# Fitting an antibody Fv to a helical face of a SiaC family protein

A surface that mixes exposed hydrophobic rings with charged side chains asks two things of a binder: it must cover the rings, and it must offer partners to the charges it takes out of water. The target here, a SiaC family regulatory phosphoprotein domain-containing protein from Cytophagales, presented such a surface, with phenylalanines lying beside an acidic helix and lysines nearby.

Target sequence: MNSLYIDKETYTPFIHFNTTNNHFQISGESSSEDSNNFYNPVLTWLDNYLANDRRSIKFDIYISYYNTHSSQVVFQILDKMNSHAMKQHVSVDVNWHVGILDVDMKEDGEDFKEDFTALKFNILETQEA

Starting Fv: VH: QVQLQQSDAELVKPGASVKISCKASGYTSRALLIHWAKQKPEQGLEWIGYILSRYGLQKYNEKFKGKATLTADKSSSTAYMQLNSLTSEDSAVYFCKRYTNDHWGQGTTLTVSS VL: DIQMTQSPASLSVSVGETVTITCRASENIYDSLAWYQQKQGKSPQLLVYAADGLEDGVPSRFSGSGSGTQYSLKINSLQSEDFGSYYCQHSYGLIWTFGGGTRLEIK

Backbone model:
Amino acid sequence: MNSLYIDKETYTPFIHFNTTNNHFQISGESSSEDSNNFYNPVLTWLDNYLANDRRSIKFDIYISYYNTHSSQVVFQILDKMNSHAMKQHVSVDVNWHVGILDVDMKEDGEDFKEDFTALKFNILETQEA
Amino acid sequence: QVQLQQSDAELVKPGASVKISCKASGYTSRALLIHWAKQKPEQGLEWIGYILSRYGLQKYNEKFKGKATLTADKSSSTAYMQLNSLTSEDSAVYFCKRYTNDHWGQGTTLTVSS
Amino acid sequence: DIQMTQSPASLSVSVGETVTITCRASENIYDSLAWYQQKQGKSPQLLVYAADGLEDGVPSRFSGSGSGTQYSLKINSLQSEDFGSYYCQHSYGLIWTFGGGTRLEIK
Repeated sequence: MNSLYIDKETYTPFIHFNTTNNHFQISGESSSEDSNNFYNPVLTWLDNYLANDRRSIKFDIYISYYNTHSSQVVFQILDKMNSHAMKQHVSVDVNWHVGILDVDMKEDGEDFKEDFTALKFNILETQEA
Repeated sequence: QVQLQQSDAELVKPGASVKISCKASGYTSRALLIHWAKQKPEQGLEWIGYILSRYGLQKYNEKFKGKATLTADKSSSTAYMQLNSLTSEDSAVYFCKRYTNDHWGQGTTLTVSS
Repeated sequence: DIQMTQSPASLSVSVGETVTITCRASENIYDSLAWYQQKQGKSPQLLVYAADGLEDGVPSRFSGSGSGTQYSLKINSLQSEDFGSYYCQHSYGLIWTFGGGTRLEIK
């Protein structure tokens, strides 16, 4: 399958799921009121890709803000990553990048880490908000 | 170890409302996403819906819209399900389940009788 | 909504036999399929996740298989503790639908 590449827009994040090295990235803000149209192709791409992939994944997440619907989609994405780690018996390293002052995103990361126990989930703080 | 503790069995009259609780404990984390299911005696499981507790986002099975209301208290890691306008058809065991593999609550038996 | 059709509804078998229970989804659920065992008066217990992943602590005589819209649970060399009810469940899109269940009884 070809890599998934989506440029950042005002209300939607940058997405790059690189199939050559299994390095996945989401970065930016996710605040679109039309989240389903943006994320449904991403979720479908993941479903099809992970059906045939057996390799470890490194996933870097730099979400500075997400609205309520986007948080549910992020939960679905992490669920698919967790299932891949369990089913294929491989390492899935998730790096949750948060600004040092972003208490809410840090708390979300800690909650995801506790829910998705098959992931190597790392909460990484940065000085920029 | 995470545990889901549900509120005690309830005996209520038709037309009343009831609020069933589901408290996550064991870790410092809050229950992010809690599913609810219904099981009538000698019948199968039926999904009611979920709540994503941090943001109060609910998704309902269409059959339970208007019957069930899902809420959560983030500070206490407790999810709630309120059932309204109770009838004998609401008599069942109600389960909550956290996303993580086998983390079901023990079930709450609701009996609606006059 | 994705419908789940589970069969058979009940099965009477002897210890030592092999049993297969099936579930059909009305559309592709991308292996987002779990199998649960439920004893009377107890909460469901996970046996299989992601169509074919065996939960830790579940005996190897249990196995899941399938893809797309067709899934199966197989129990080899059935033991007395395996009697009870079995449910399939899809979780695609975080929406749940349970199969109608299979009551597995001793012959």

All structures and outcomes below were predicted by a model, and none was checked by experiment. Numbering is sequential along each chain and follows no antibody scheme. Binder residues are marked VH or VL, and unmarked residues belong to the target.

At the start, VH arginines paired with Glu107, Asp108, Asp111 and Asp115, VL aspartates paired with Lys87, and both chains touched Phe75. Each mutant was made from, and compared with, the best design so far, called the template.

## 1. VL aspartate 31 to asparagine

VL Asp31, in CDR-L1, formed a salt bridge with Lys87. Its replacement by the neutral amide was predicted to weaken binding greatly. The model could not place the mutant reliably, so no new contacts could be read. Since asparagine nearly matches aspartate in shape, the lost charge was the likely cause.

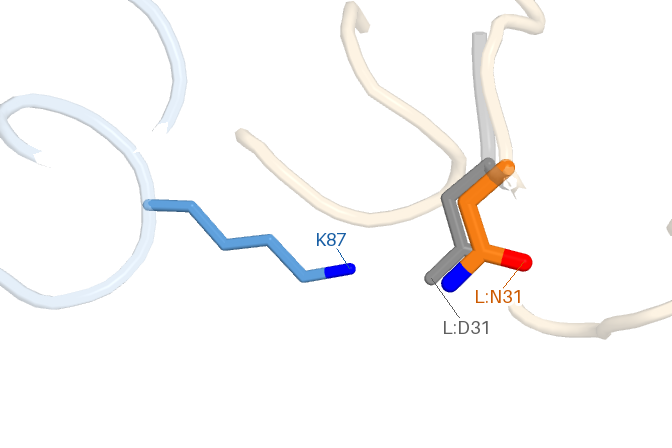
VL aspartate 31 (gray) to asparagine (orange) beside target Lys87 (blue), with the mutant laid onto the template's pose. These views use one predicted model apiece and draw its polar contacts as dashes; the text counts only contacts that most of the models share.

## 2. VH tyrosine 55 to phenylalanine

In CDR-H2, VH Tyr55 lay against Tyr66, Thr68 and Ser71 and hydrogen-bonded to Asp108. The mutant was predicted to bind better and became the template. Phenylalanine still touched Tyr66 and Ser71 and now simply rested against Asp108. The hydroxyl may have cost more to remove from water than its hydrogen bond repaid.

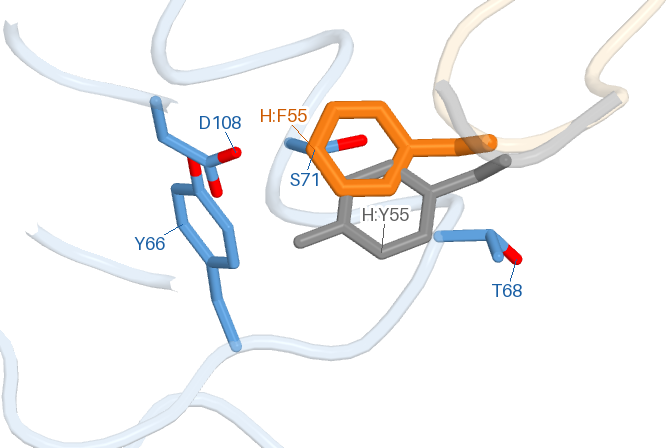
VH tyrosine 55 to phenylalanine among target Tyr66, Thr68, Ser71 and Asp108.

## 3. VL tyrosine 30 to arginine

VL Tyr30, in CDR-L1, leaned on Asp47 and hydrogen-bonded to Asn48. Arginine brought a large predicted loss. It stayed against Asp47 and even formed a salt bridge there, but gave up the bond to Asn48. A flexible ion pair was apparently a poor substitute for a broad, rigid ring.

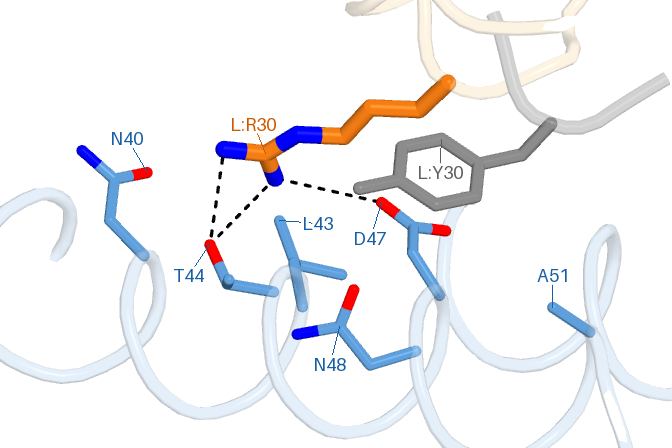
VL tyrosine 30 to arginine near target Asp47, Asn48 and their neighbors.

## 4. VL alanine 51 to proline

VL Ala51, in CDR-L2, only grazed Lys87. With proline, the Fv was far less likely to bind, by the model. The contact with Lys87 remained marginal, while VL Tyr30 lost its hydrogen bond to Asn48. Proline restricts the backbone and lacks an amide hydrogen, so it may have strained the turn presenting VL Ala50 and VL Asp52 to Lys87.

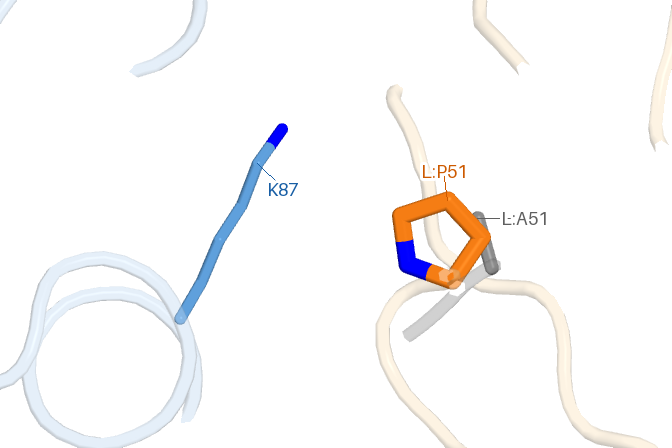
VL alanine 51 to proline beside target Lys87.

## 5. VH arginine 54 to tyrosine, VH threonine 100 to lysine, VL tyrosine 30 to asparagine

VH Arg54 formed salt bridges with Glu107 and Asp108, VH Thr100 touched Asp115, and VL Tyr30 met Asp47 and Asn48. Together, the replacements were expected to reduce affinity sharply.

VH Tyr54 touched Asp108 without pairing charges, VH Lys100 formed a salt bridge with Asp79, and VL Asn30 hydrogen-bonded to Asp47. Elsewhere CDR-H1 gained contacts, but VL Ala50 lost its backbone bond to Lys87. Removing the charge at VH 54 or the ring at VL 30 could have been costly, though this mutant could not separate the effects.

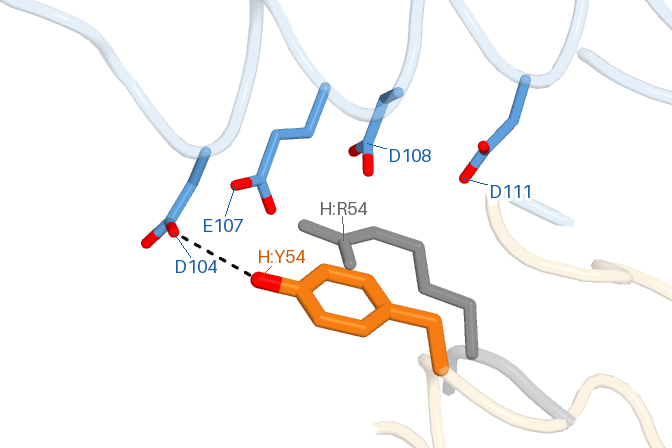
VH arginine 54 to tyrosine near target Asp104, Glu107, Asp108 and Asp111.

## 6. VL aspartate 52 to asparagine

VL Asp52 formed a salt bridge with Lys87 from CDR-L2. The mutant was predicted to bind worse. Asparagine hardly reached the lysine, and distant contacts rearranged, including loss of the hydrogen bond from VH Tyr99 to Asp79. Lys87 seemed to favor negative charge from this loop as well as from CDR-L1.

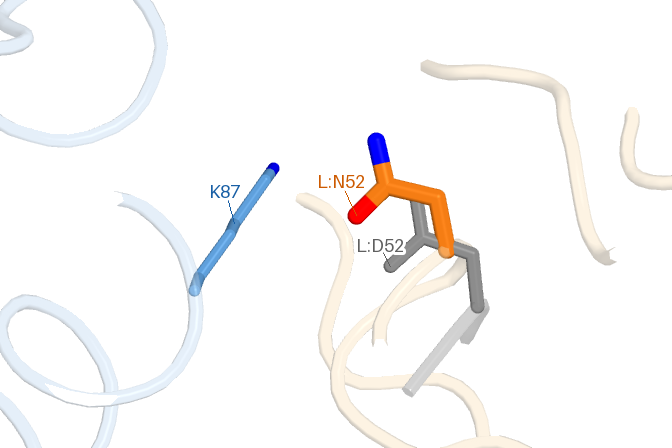
VL aspartate 52 to asparagine beside target Lys87.

## 7. VH threonine 100 to leucine

VH Thr100, in CDR-H3, rested against Asp115. Leucine left predicted binding about the same and was not kept. It reached Phe116 as well as Asp115, and VH Arg30 gained a salt bridge with Asp111. The added contacts brought no evident benefit, for reasons the structure did not reveal.

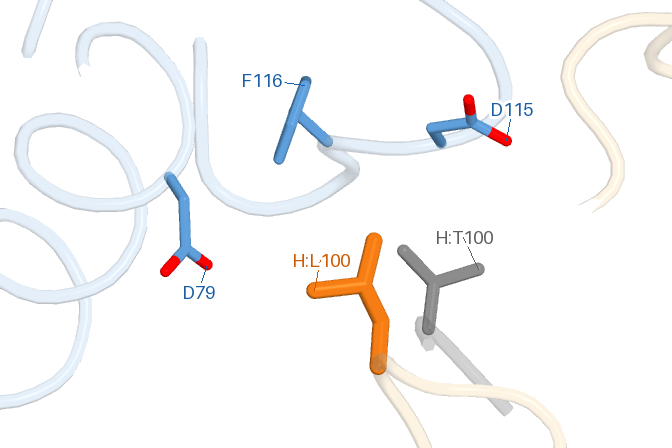
VH threonine 100 to leucine near target Asp79, Asp115 and Phe116.

## 8. VL aspartate 31 to leucine

In the template, VL Asp31 lay along Lys87 and paired with its charge. Leucine was predicted to bind far worse. It touched target Ala51 instead, and CDR-H3 lost contacts with Asp79 and Asp115. As with asparagine, the missing salt bridge probably mattered, and a hydrophobic contact did not compensate.

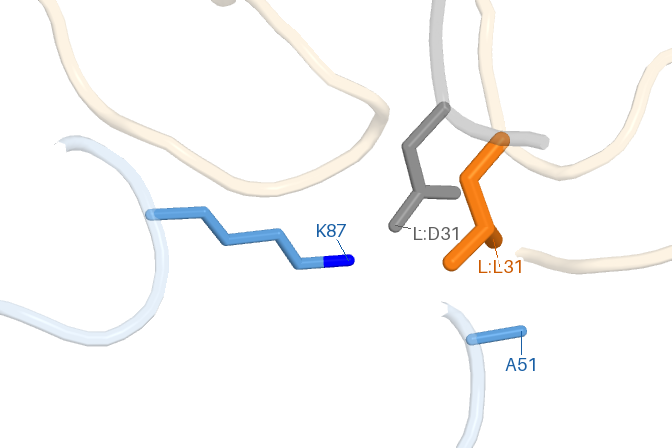
VL aspartate 31 to leucine with target Ala51 and Lys87.

## 9. VL tyrosine 30 to isoleucine

VL Tyr30 covered Asp47 and hydrogen-bonded to Asn48. Isoleucine was predicted to weaken binding greatly. It retained only the contact with Asp47. Hydrophobicity alone thus seemed insufficient, leaving the flat ring or its hydroxyl as the feature that mattered.

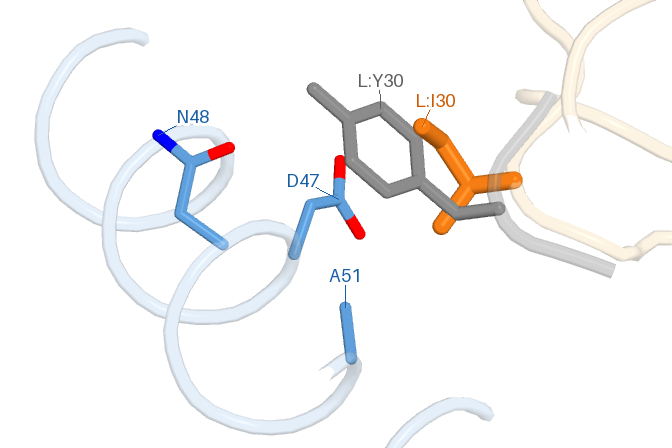
VL tyrosine 30 to isoleucine near target Asp47, Asn48 and Ala51.

## 10. VH tyrosine 50 to glutamate, VH phenylalanine 55 to histidine, VL aspartate 31 to threonine

VH Tyr50 hydrogen-bonded to Gln72, VH Phe55 touched Tyr66, Ser71 and Asp108, and VL Asp31 paired with Lys87. The combination gave a large predicted loss.

The Fv shifted on the target, leaving only glancing contacts from VH Glu50 to Gln72, VH His55 to Ser71 and VL Thr31 to Asn48. VH Leu33 also came away from Phe75. Judging by the single mutants, removing VL Asp31 might have sufficed, so little could be concluded about either VH replacement.

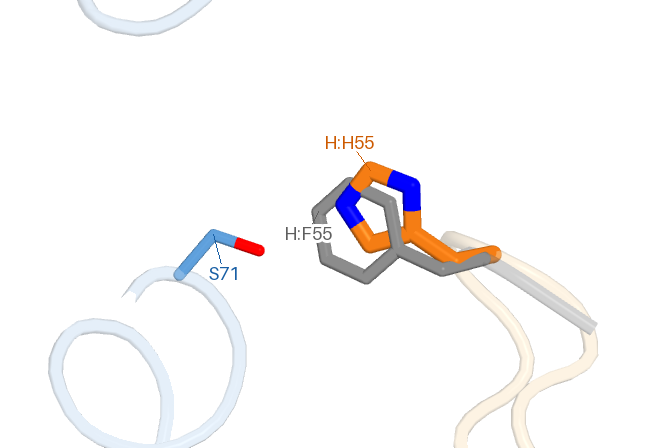
VH phenylalanine 55 to histidine beside target Ser71, with the template laid onto the mutant's pose.

## 11. VH leucine 57 to phenylalanine

VH Leu57, in CDR-H2, sat against Gln72. Phenylalanine was expected to enhance affinity, and it joined VH Phe55 in the template. The ring spanned Thr68 and Gln72, and VH Leu32 gained contact with Phe75 and Phe112, although VH Tyr50 lost its bond to Gln72. Broader coverage of the helix plausibly outweighed that loss.

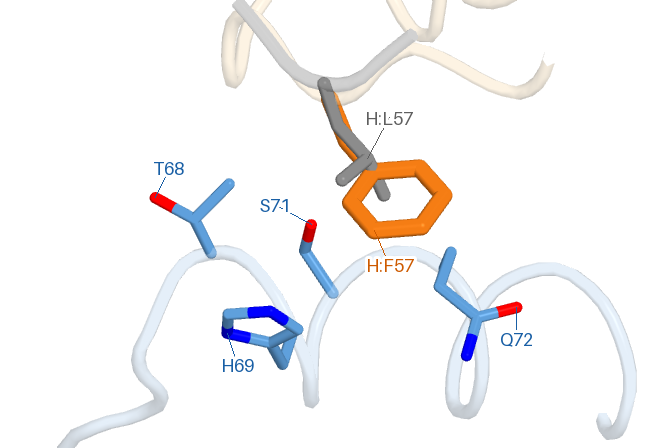
VH leucine 57 to phenylalanine with target Thr68, His69, Ser71 and Gln72.

## 12. VH alanine 31 to isoleucine, VH arginine 54 to lysine, VL glycine 93 to asparagine

VH Ala31, in CDR-H1, had no lasting contact with the target. VH Arg54, in CDR-H2, paired with Glu107, Asp108 and Asp111, while VL Gly93, in CDR-L3, brushed Gln76. The result was a predicted gain, and all three replacements entered the template.

VH Ile31 settled against Phe75, Asp111, Phe112 and Asp115, largely taking over contacts from VH Leu32. VH Lys54 kept the salt bridges to Asp108 and Asp111, and VL Asn93 hydrogen-bonded to Lys80. Nearby, VH Tyr27 and VH Thr28 gained hydrogen bonds to Asp115 and Glu114, respectively. Better filling of the aromatic patch and the new polar bonds may both have helped, but no replacement was tested alone.

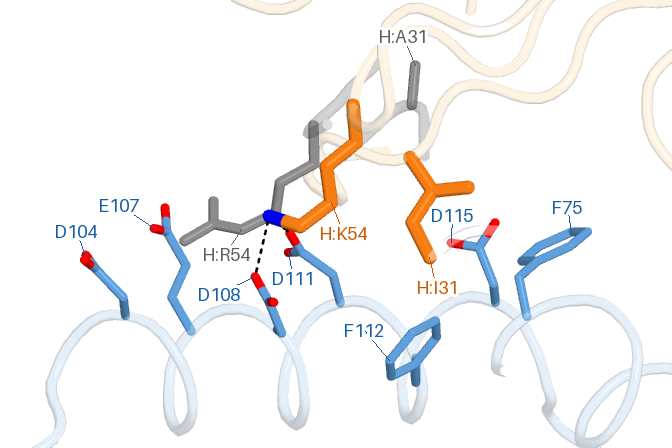
VH arginine 54 to lysine and VH alanine 31 to isoleucine near target Phe75, Asp108, Asp111, Phe112 and Asp115.

## 13. VL tyrosine 30 to phenylalanine

VL Tyr30 now lay across Asp47 and Asn48, hydrogen-bonding to the latter. Predicted binding was essentially unchanged with phenylalanine, and the template kept tyrosine. The ring covered both residues without the hydrogen bond. Set beside arginine and isoleucine on an earlier template, this suggested that the aromatic ring mattered more than the hydroxyl.

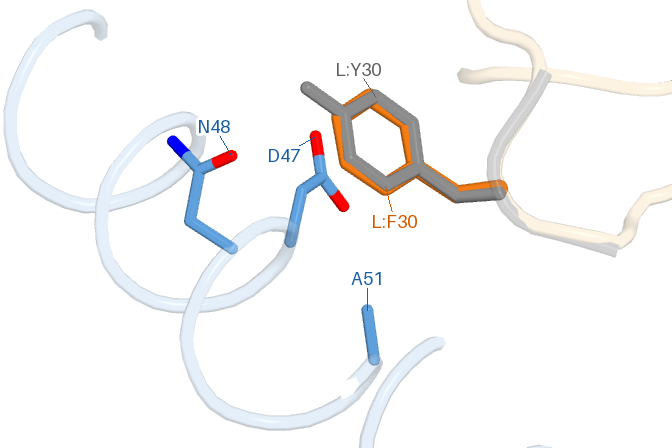
VL tyrosine 30 to phenylalanine near target Asp47, Asn48 and Ala51.

## 14. VH threonine 28 to lysine, VL tyrosine 30 to phenylalanine, VL serine 32 to tyrosine

VH Thr28 hydrogen-bonded to Glu114 through both backbone and side chain, VL Tyr30 covered Asp47 and Asn48, and VL Ser32 had no regular target partner. By the model, the mutant was about as likely to bind as the template, which stayed in place.

VH Lys28 preserved the backbone bond, VL Phe30 touched Asp47 and target Ala51, and VL Tyr32 reached Ser83. Keeping the backbone bond and the ring may have been enough, though opposing effects could also have canceled.

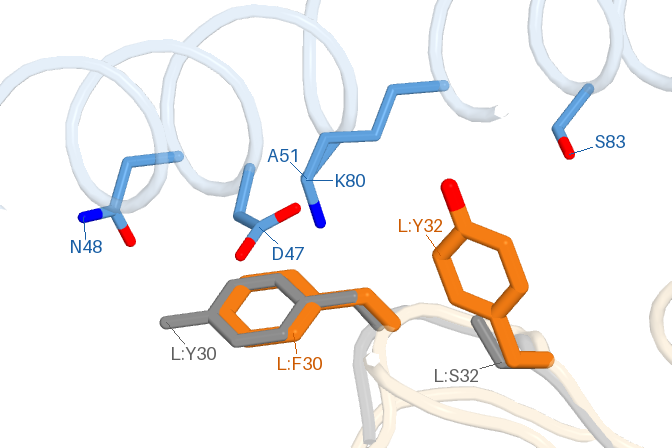
VL tyrosine 30 to phenylalanine and VL serine 32 to tyrosine with target Asp47, Asn48, Ala51, Lys80 and Ser83.

## 15. VH tyrosine 99 to histidine

VH Tyr99, in CDR-H3, touched Phe75 and Asp115 and hydrogen-bonded to the latter. Histidine gave neither a clear predicted gain nor a loss and was not adopted. It stayed against Phe75 and bonded to Asp79 instead, while other VH contacts were reshuffled. The smaller polar ring apparently did a comparable job.

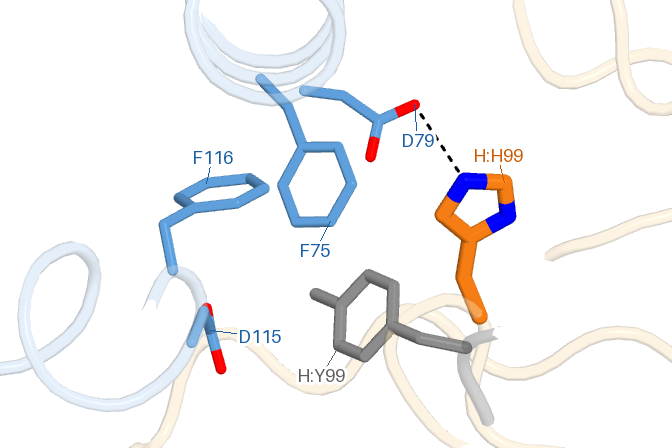
VH tyrosine 99 to histidine among target Phe75, Asp79, Asp115 and Phe116.

## 16. VH arginine 30 to lysine

VH Arg30, in CDR-H1, formed a salt bridge with Glu107 and a backbone hydrogen bond with Asp111. Expected affinity held roughly level, so arginine remained. Lysine kept only the backbone bond, implying that the bridge to Glu107 contributed little, perhaps because water competed for both charges.

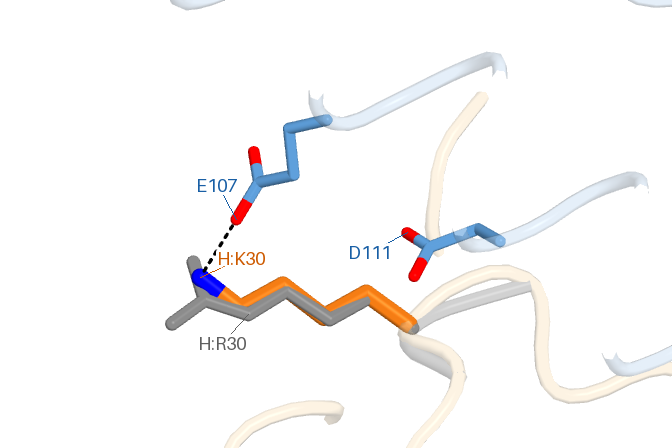
VH arginine 30 to lysine near target Glu107 and Asp111.

## 17. VL serine 32 to tyrosine

VL Ser32, in CDR-L1, made no persistent target contact. Tyrosine alone was predicted to bind about as well and was not carried forward. It again reached Ser83, while VH Arg30 lost its backbone bond to Asp111. There seemed to be room for a ring here, but little reward.

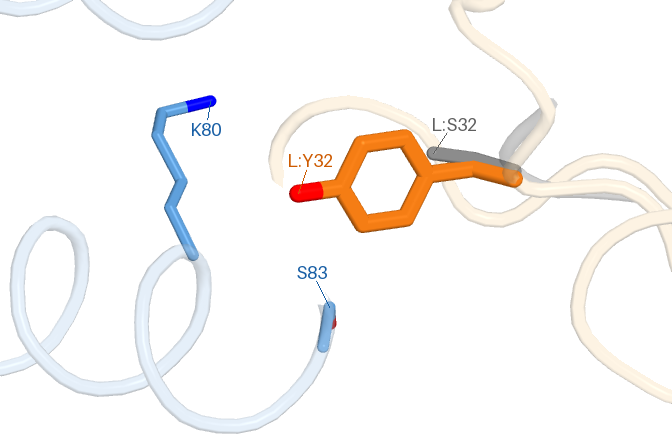
VL serine 32 to tyrosine near target Lys80 and Ser83.

## What the target asked of a binder

The best design was mutant 12, which had a confidently modeled interface and was predicted to bind far better than the starting Fv. It carried VH alanine 31 to isoleucine, VH arginine 54 to lysine, VH tyrosine 55 to phenylalanine, VH leucine 57 to phenylalanine and VL glycine 93 to asparagine.

Final Fv: VH: QVQLQQSDAELVKPGASVKISCKASGYTSRILLIHWAKQKPEQGLEWIGYILSKFGFQKYNEKFKGKATLTADKSSSTAYMQLNSLTSEDSAVYFCKRYTNDHWGQGTTLTVSS VL: DIQMTQSPASLSVSVGETVTITCRASENIYDSLAWYQQKQGKSPQLLVYAADGLEDGVPSRFSGSGSGTQYSLKINSLQSEDFGSYYCQHSYNLIWTFGGGTRLEIK

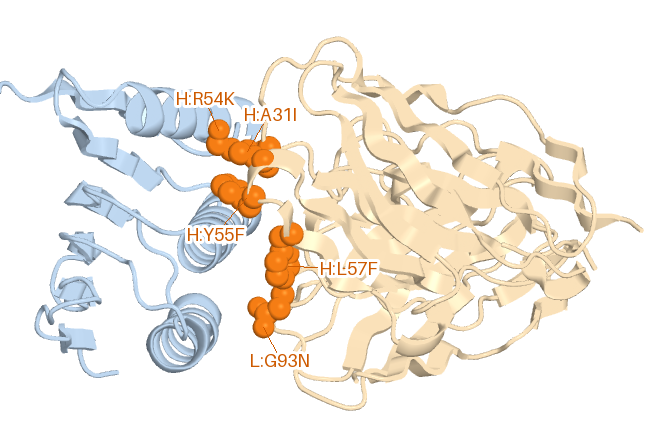
The final complex, with the target pale blue, the binder pale orange and side chains that differ from the start as orange spheres.

On VH, the predictions favored hydrophobic cover around Phe75, Phe112 and Gln72, bordered by positive charge facing the acidic helix. Phenylalanines at VH 55 and VH 57 each gave a predicted gain, whereas VH Ile31, VH Lys54 and VL Asn93 were supported only as a set. VH Lys54 paired with Asp108 and Asp111, and VH Arg98, never varied, paired with Asp115. VH 30, VH 99, VH 100 and VL 32 tolerated the single replacements tried.

On VL, the predictions favored carboxylates at VL 31 and VL 52 for Lys87, especially the former, and an aromatic ring at VL 30 over Asp47 and Asn48. They argued against neutralizing either aspartate, putting proline at VL 51, or trading that ring for a branched or charged side chain, even one that offered a new salt bridge.